The target is a DUF1877 family protein from Flectobacillus: MMVFGVKNSENIVEETDLFEQIETSENEAVDLGKEFMHLAMVLTNDVDPFSQIESIGFKSVLGISGTGEFEVGSYNVVGYLNHLQLQEVTNWLLSLSINSLEDFEQWYEKLDEEVKTTLEEFGTDSEQIYEGSFEPLLSLYQKLVEEEKAALFCLSM

The starting design is an 87-residue minibinder: PKVEDFDVVRKIKEGKLKSPRSGKEIDYDLVLFKDEDGEYRIGIFLTVEGEPYVLSVPAPSPDPYDVMAAIALVYNRAYTFLYNNFQ

Computed backbone of the complex, before any changes:
């Protein structure tokens, strides 16, 4: 799973320069890897994040679905957040008051036991999720919000 | 198109989607199936206003990570379909 910073658009499907934007976005992208679902489970507090598609936790990882059936280079688009939607997501993430691994671990401990047990079965833990996905994603979002950008959510299949 | 017409490997879940324009709840089944070439796909079977629809995306393998990625893609396809075709 790749999250790219892109120019804000009201109709992302009609943007003709998206390939160029993602090719030149090396400082404005995060690779969540194949393990993007771990962060989705954490931010939705649900072992099935797709039951939480309307939630802001889901949108934080996968964006808003239904942006169009299209490819950008070798990527398939799975979601999009325009600037205002990205700002809403970013404000929510900041409201969690997570500024360190210790903060994240304290918040993580409050998740449902089923979620934590399932994540352990996948072979991950709070430190890997924080350092590998949560912190890099929030850092990206703060930068994109400051630059009045949007976020594009992509999978390589 | 009906689920029984497909080479279903397993049913992943069933549920409801909220149609993006109308807000109406749309019943669906989510399945892993094999296409005519034996390749894995994730399919979403929708019932919209009494009519059946199916949308699908490839899944490289039945591995949980590949399946979850394909599920994300097929949900995007389903919401796009509903947005474009139903008010």
């Amino acid at each position: 799973m790749m999250v790219f910073g892109v120019k804000n658009s009201e109709n992302i499907v009609e943007e003709t320069d998206l390939f160029e934007q993602i090719e030149t976005s090396e400082n404005e992208a995060v690779d969540l890897g194949k393990e993007f679902m771990h962060l989705a489970m954490v931010l939705t507090n649900d072992v099935d994040p797709f039951s939480q598609i309307e939630s802001i936790g889901f949108k934080s990882v996968l964006g808003i679905s239904g942006t169009g059936e299209f490819e950008v280079g070798s990527y398939n688009v799975v979601g999009y957040l325009n600037h205002l939607q990205l700002q809403e997501v970013t404000n929510w993430l900041l409201s969690l008051s997570i500024n360190s691994l210790e903060d994240f671990e304290q918040w993580y401990e409050k998740l449902d036991e089923e979620v934590k047990t399932t994540l352990e079965e996948f072979g991950t833990d709070s430190e890997q999720i924080y350092e590998g996905s949560f912190e890099p994603l929030l850092s990206l979002y703060q930068k994109l919000v400051e630059e009045e950008k949007a976020a594009l959510f992509c999978l390589s299949m | 198109p009906k689920v029984e017409d497909f080479d279903v490997v397993r049913k992943i879940k069933e549920g409801k989607l909220k149609s993006p324009r109308s807000g109406k709840e749309i019943d669906y089944d989510l399945v892993l199936f094999k296409d005519e070439d034996g390749e894995y796909r994730i399919g979403i079977f929708l019932t919209v206003e009494g009519e059946p629809y199916v949308l699908s995306v490839p899944a490289p393998s039945p591995d949980p990570y590949d399946v979850m990625a394909a599920i994300a893609l097929v949900y995007n396809r389903a919401y796009t379909f509903l947005y474009n075709n139903f008010q």

The site includes the target's hydrophobic M37, F50, V78 and L155, a loop from S65 to F70, and the acidic D48 and E54. The binder meets it mainly with a helix, plus part of its first strand. All structures and binding outcomes here are computed, not measured. Each variant is compared with its parent, the best design so far.

Problem: How does predicted binding shift, if at all, with K13R and G15D?

Solution: It hardly shifts, so the parent stays. On the binder's first strand, R13 keeps the lysine's salt bridge to target D48, while D15 only grazes target S51. The salt bridge from binder D66 to target K34 disappears without evident net cost.

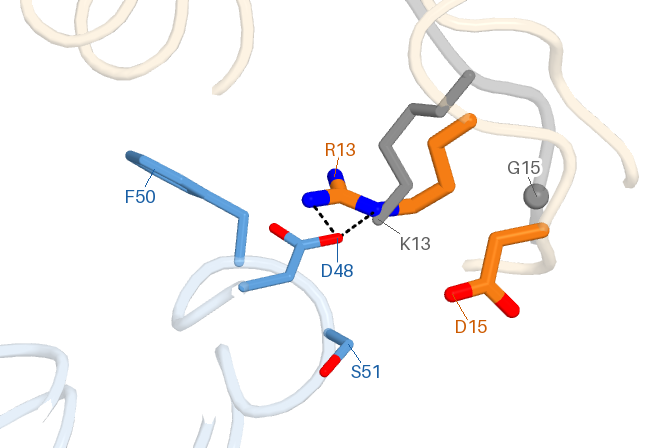
K13R and G15D near target D48, F50 and S51, with old side chains gray, new ones orange and target residues blue. Here and below, any dashes link polar atoms that lie close in one sampled model; the description keeps to bonds found in a majority of the models.

Problem: Give a verdict on N76F with T80N: tighter, looser or the same?

Solution: Much looser, as modelled. In the parent's helix, N76 hydrogen-bonds to the backbone of target G66, G68 and V77, and T80 to that of G68. All these bonds vanish, and the phenylalanine's new contacts with target F50, F58 and L62 apparently cannot compensate.

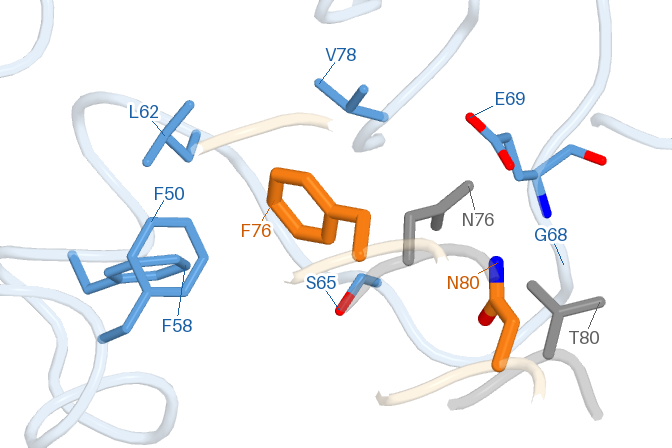
N76F and T80N among target F50, F58, L62 and G68.

Problem: What's the likely effect of Y65D with M68Q?

Solution: A predicted loss in binding. Early in the helix, binder Y65 rests against target K34, E35, M37 and F122 and hydrogen-bonds to H38; aspartate reaches only F122. Binder Q68 keeps the methionine's contact with target M37 but loses F50. Reduced packing at either position could be responsible.

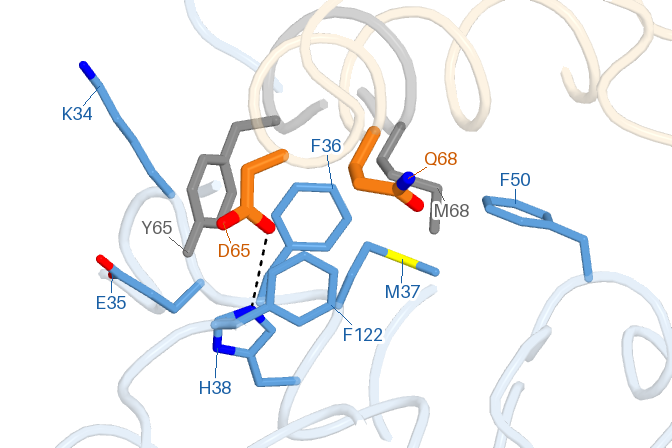
Y65D and M68Q with target M37, H38, F50 and F122.

Problem: Would the binder bind better or worse after Y65N and R77E?

Solution: Probably worse, by prediction. Binder N65 only brushes the surface that tyrosine covers. Farther along the helix, E77 replaces a salt bridge to target E69 with two neighbouring negative charges. Both changes are plausible liabilities, and the parent stays.

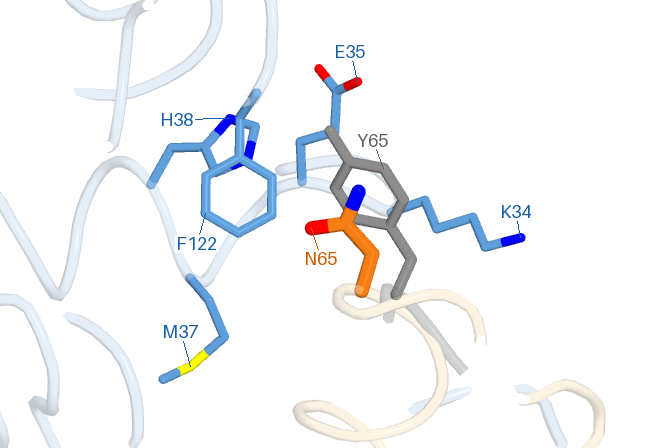
Y65N with target K34, E35, H38 and F122.

Problem: Would Y65W with N76R bind any differently from the parent?

Solution: Yes, far more weakly in the prediction. Both substitutions replace hydrogen-bonding helix residues with larger ones. Crowding is possible, but the variant has no reliable placement on the target from which to read contacts.

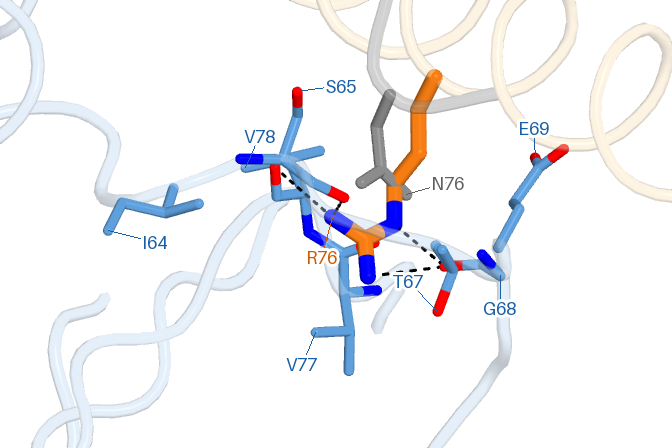
N76R with target S65, T67, G68 and V77.

Problem: How does binding shift, if at all, with A69Y and T80L?

Solution: It is predicted to shift sharply downward, leaving the binding geometry uncertain. In the parent's helix, little A69 sits against target L155 and T80 bonds to the backbone of target G68. The rigid ring may fit poorly, or the threonine hydroxyl may be missed.

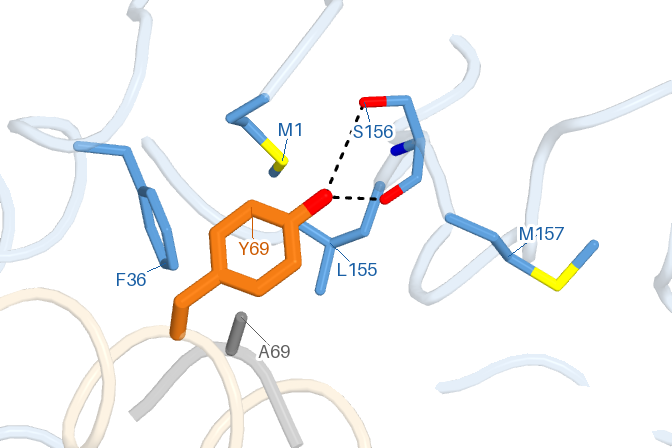
A69Y with target F36, L155, S156 and M157.

Problem: Is binding tighter, looser or the same with K13R and A72F?

Solution: Far looser, as computed, with no dependable model of the complex. In the parent, A72 lies mid-helix against target F50, where a phenyl ring may lack room. The earlier tolerance of K13R casts suspicion on A72F, although it is not tested alone.

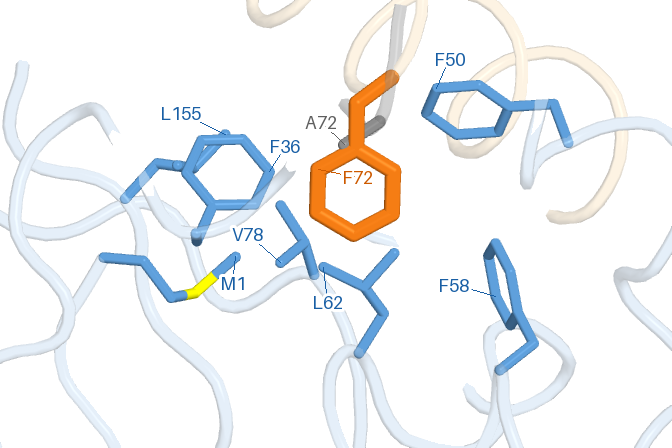
A72F with target F36, F50, V78 and L155.

Problem: What's the likely effect of K18H with R77V?

Solution: A predicted gain, and this variant becomes the parent. On the strand, binder K18 scarcely reaches target E54, whereas H18 lies against it and forms a hydrogen bond. On the helix, binder V77 trades the salt bridge to target E69 for nonpolar contact with target F70. Either could help, since exposed salt bridges often contribute little in water.

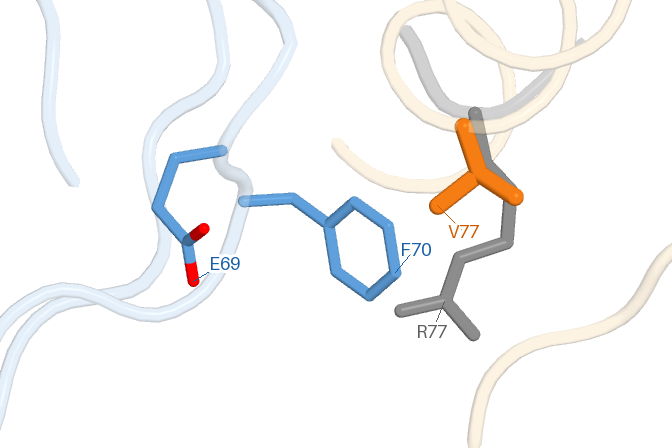
R77V with target E69 and F70.

Problem: Would binding be better or worse after P64L and Y75G?

Solution: Much worse, according to the prediction. At the start of the helix, binder L64 gains packing against target F122, but G75 loses nearly all the tyrosine's contact with target F50 and I53. Binder H18 also lets go of target E54. Glycine may both uncover the hydrophobic patch and destabilize the helix.

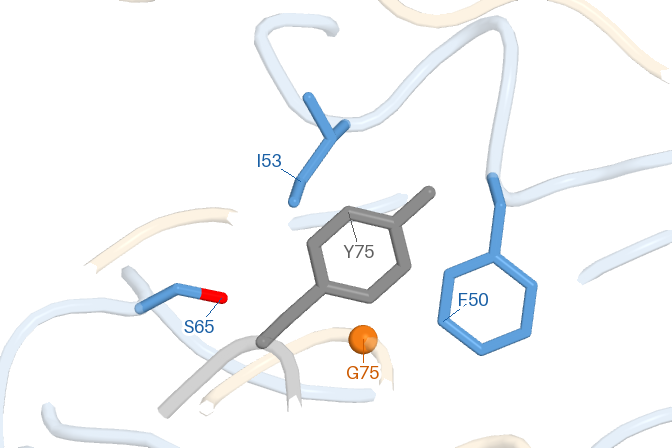
Y75G with target F50, I53 and S65.

Problem: Would N76R alone leave the binder binding any differently?

Solution: Yes, much weaker binding is predicted. In this parent, N76 bonds to the backbone of target G66, T67 and V77 and to the T67 side chain. Arginine keeps those backbone bonds and adds target G68, but loses the side-chain bond, while binder H18 parts from target E54. These contacts do not fully explain so large a drop; the longer side chain may strain the fit.

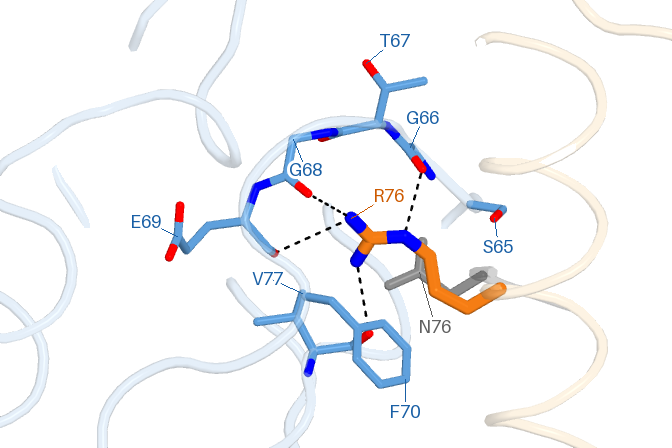
N76R with target G66, T67, G68 and V77.

Problem: Which way, if any, does binding shift with K13R and A69R?

Solution: Upward, as modelled, and both substitutions are carried forward. Binder R13 retains the salt bridge to target D48 and also reaches F50. Binder R69 keeps the alanine's contact with target L155 and adds a bond to the S156 backbone, although binder Y65 loses target H38 and F122. Arginine's flexible reach may help at either position.

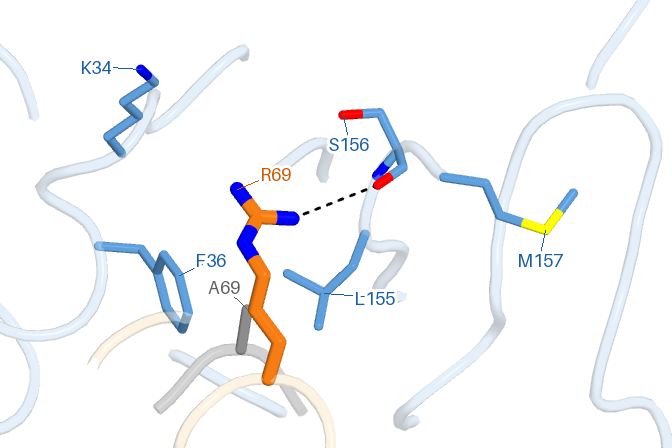
A69R with target L155, S156 and M157.

Problem: Give a verdict on L73V: tighter, looser or the same?

Solution: About the same by prediction, so leucine stays. The shorter helix residue still touches target N76 but no longer V78, while binder M68 picks up target F50. This position seems to tolerate a modest trim.

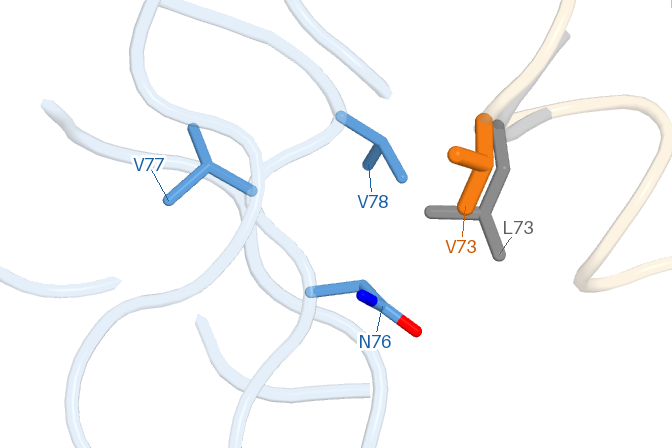
L73V with target N76, V77 and V78.

Problem: What's the likely effect of M68I?

Solution: A gain in computed binding, making this the parent. Binder I68 keeps the methionine's contact with target M37 and adds F36. A helical turn away, binder Y65 now meets target F36 and L155 and bonds to the S156 backbone, though binder L73 loses target V78. The branched, less flexible side chain may seat this end of the helix more snugly.

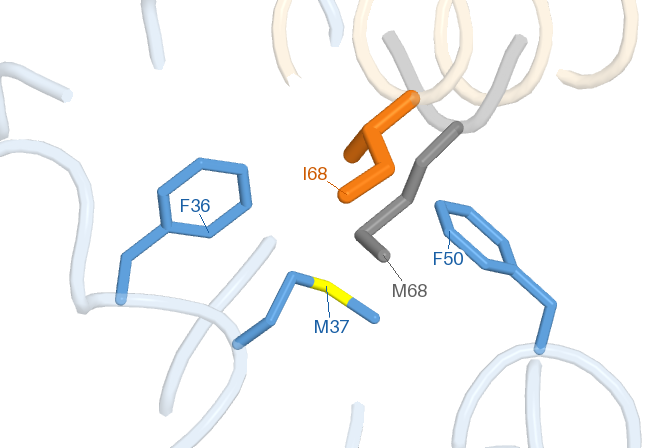
M68I with target F36, M37 and F50.

Problem: Would the binder bind better or worse after Y79D?

Solution: Far worse, as predicted, and it cannot be placed with confidence. Late in the parent's helix, Y79 hydrogen-bonds to target E54 and lies against E54 and S65. Aspartate removes the ring and could be repelled by that glutamate.

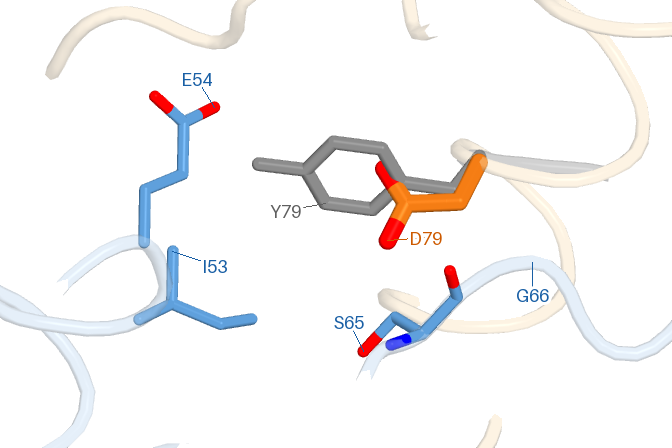
Y79D laid onto the parent's pose, with target I53, E54 and S65.

Problem: Would L17I with N76D bind any differently from the parent?

Solution: Yes, binding is expected to be far weaker, and no trustworthy pose emerges. The parent's strand residue L17 only skims target E54, so N76D is the likelier cause. Aspartate matches asparagine in size but cannot donate hydrogen bonds to backbone carbonyls, and its charge is costly to bury.

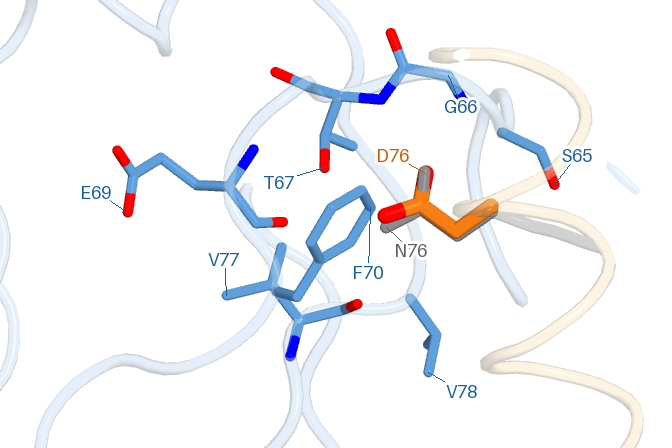
N76D laid onto the parent's pose, with target G66, T67 and V77.

Problem: How does binding shift, if at all, with N76T and Y79R?

Solution: Steeply downward in the prediction, with the new contacts unresolved. Threonine may be too short to reproduce the asparagine's bonds to the target loop. Arginine could in principle pair with target E54, but lacks the tyrosine's ring. Their effects cannot be separated here.

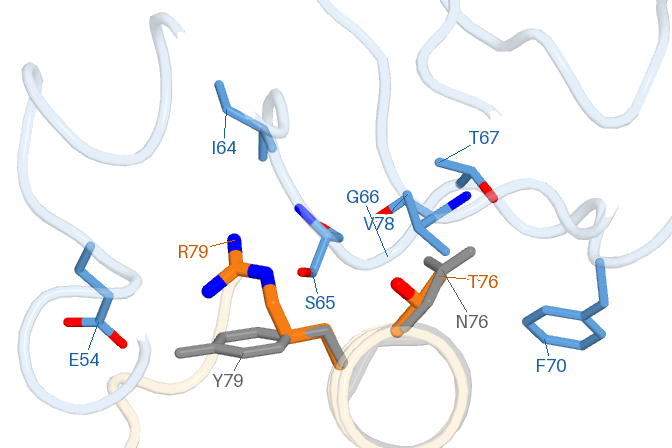
N76T and Y79R laid onto the parent's pose, with target E54, S65, G66 and T67.

Problem: Is binding tighter, looser or the same with Y79S?

Solution: Much looser, as computed. Serine loses the bond and packing with target E54 and hardly reaches S65. Binder L73, N76 and V77 all lose target F70 too, suggesting that the tyrosine helps position this stretch of helix. Because serine is neutral, charge alone cannot explain the losses at this position.

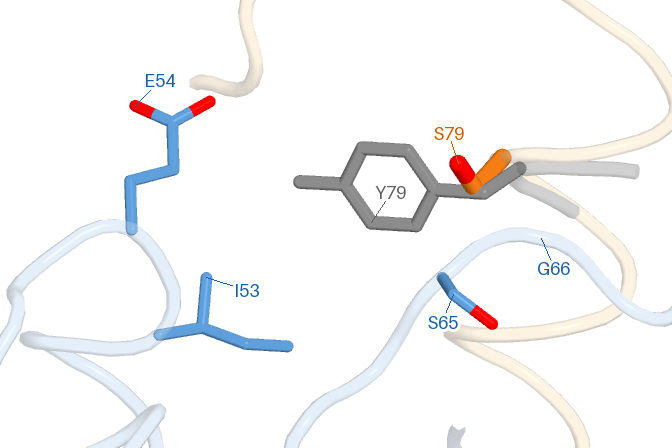
Y79S with target E54, S65 and G66.

Problem: What's the likely effect of Y79H?

Solution: A predicted loss, though milder than with serine or aspartate. Histidine touches and hydrogen-bonds to target S65 but misses E54, and binder Y65 loses target F36, L155 and S156. A smaller ring seems to do only part of the tyrosine's job, so the parent stays.

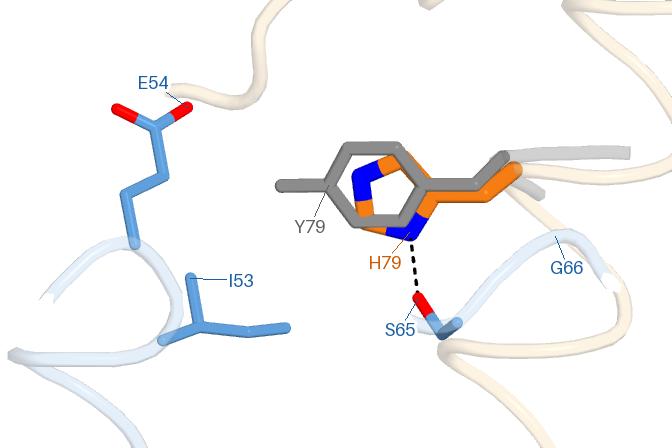
Y79H with target I53, E54 and S65.

The best design overall is the M68I variant, which also carries K13R, K18H, A69R and R77V and is predicted to bind far better than the start: PKVEDFDVVRKIREGKLHSPRSGKEIDYDLVLFKDEDGEYRIGIFLTVEGEPYVLSVPAPSPDPYDVIRAIALVYNVAYTFLYNNFQ

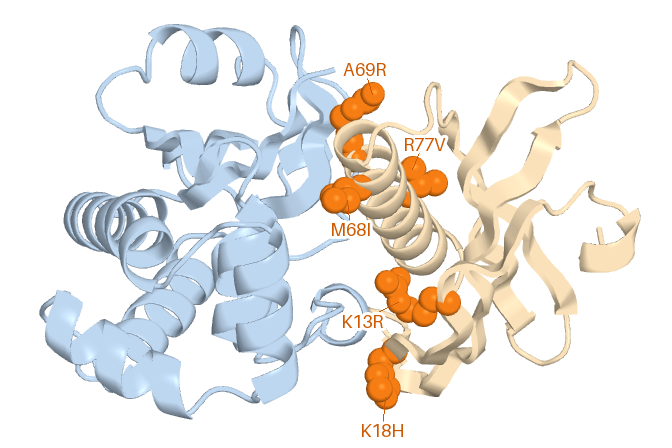
The final complex, with the target pale blue, the binder pale orange and side chains that differ from the start as orange spheres.

The predictions favor a binder helix that combines hydrophobic packing with well-placed hydrogen bonds. Binder N76 supplies a compact, neutral amide to target G66, T67 and V77, with binder T80 bonding to the loop backbone alongside. Binder Y79 supplies a ring and hydroxyl that span target S65 and E54. Binder I71, a small A72 and an aromatic Y75 cover target F50, while branched hydrophobic residues suit binder position 68, against target F36 and M37, and positions 73 and 77, against target F70.

Around this core, the predictions favor binder Y65 and R69 near target L155, binder R13 at target D48, and binder H18 at target E54, although support for these, as for binder A72, Y75, V77 and T80, comes from paired substitutions. They argue most directly against replacing binder N76 or shortening Y79, and more tentatively against bulky rings at binder positions 69 and 72, glycine at 75, and small polar residues at 65.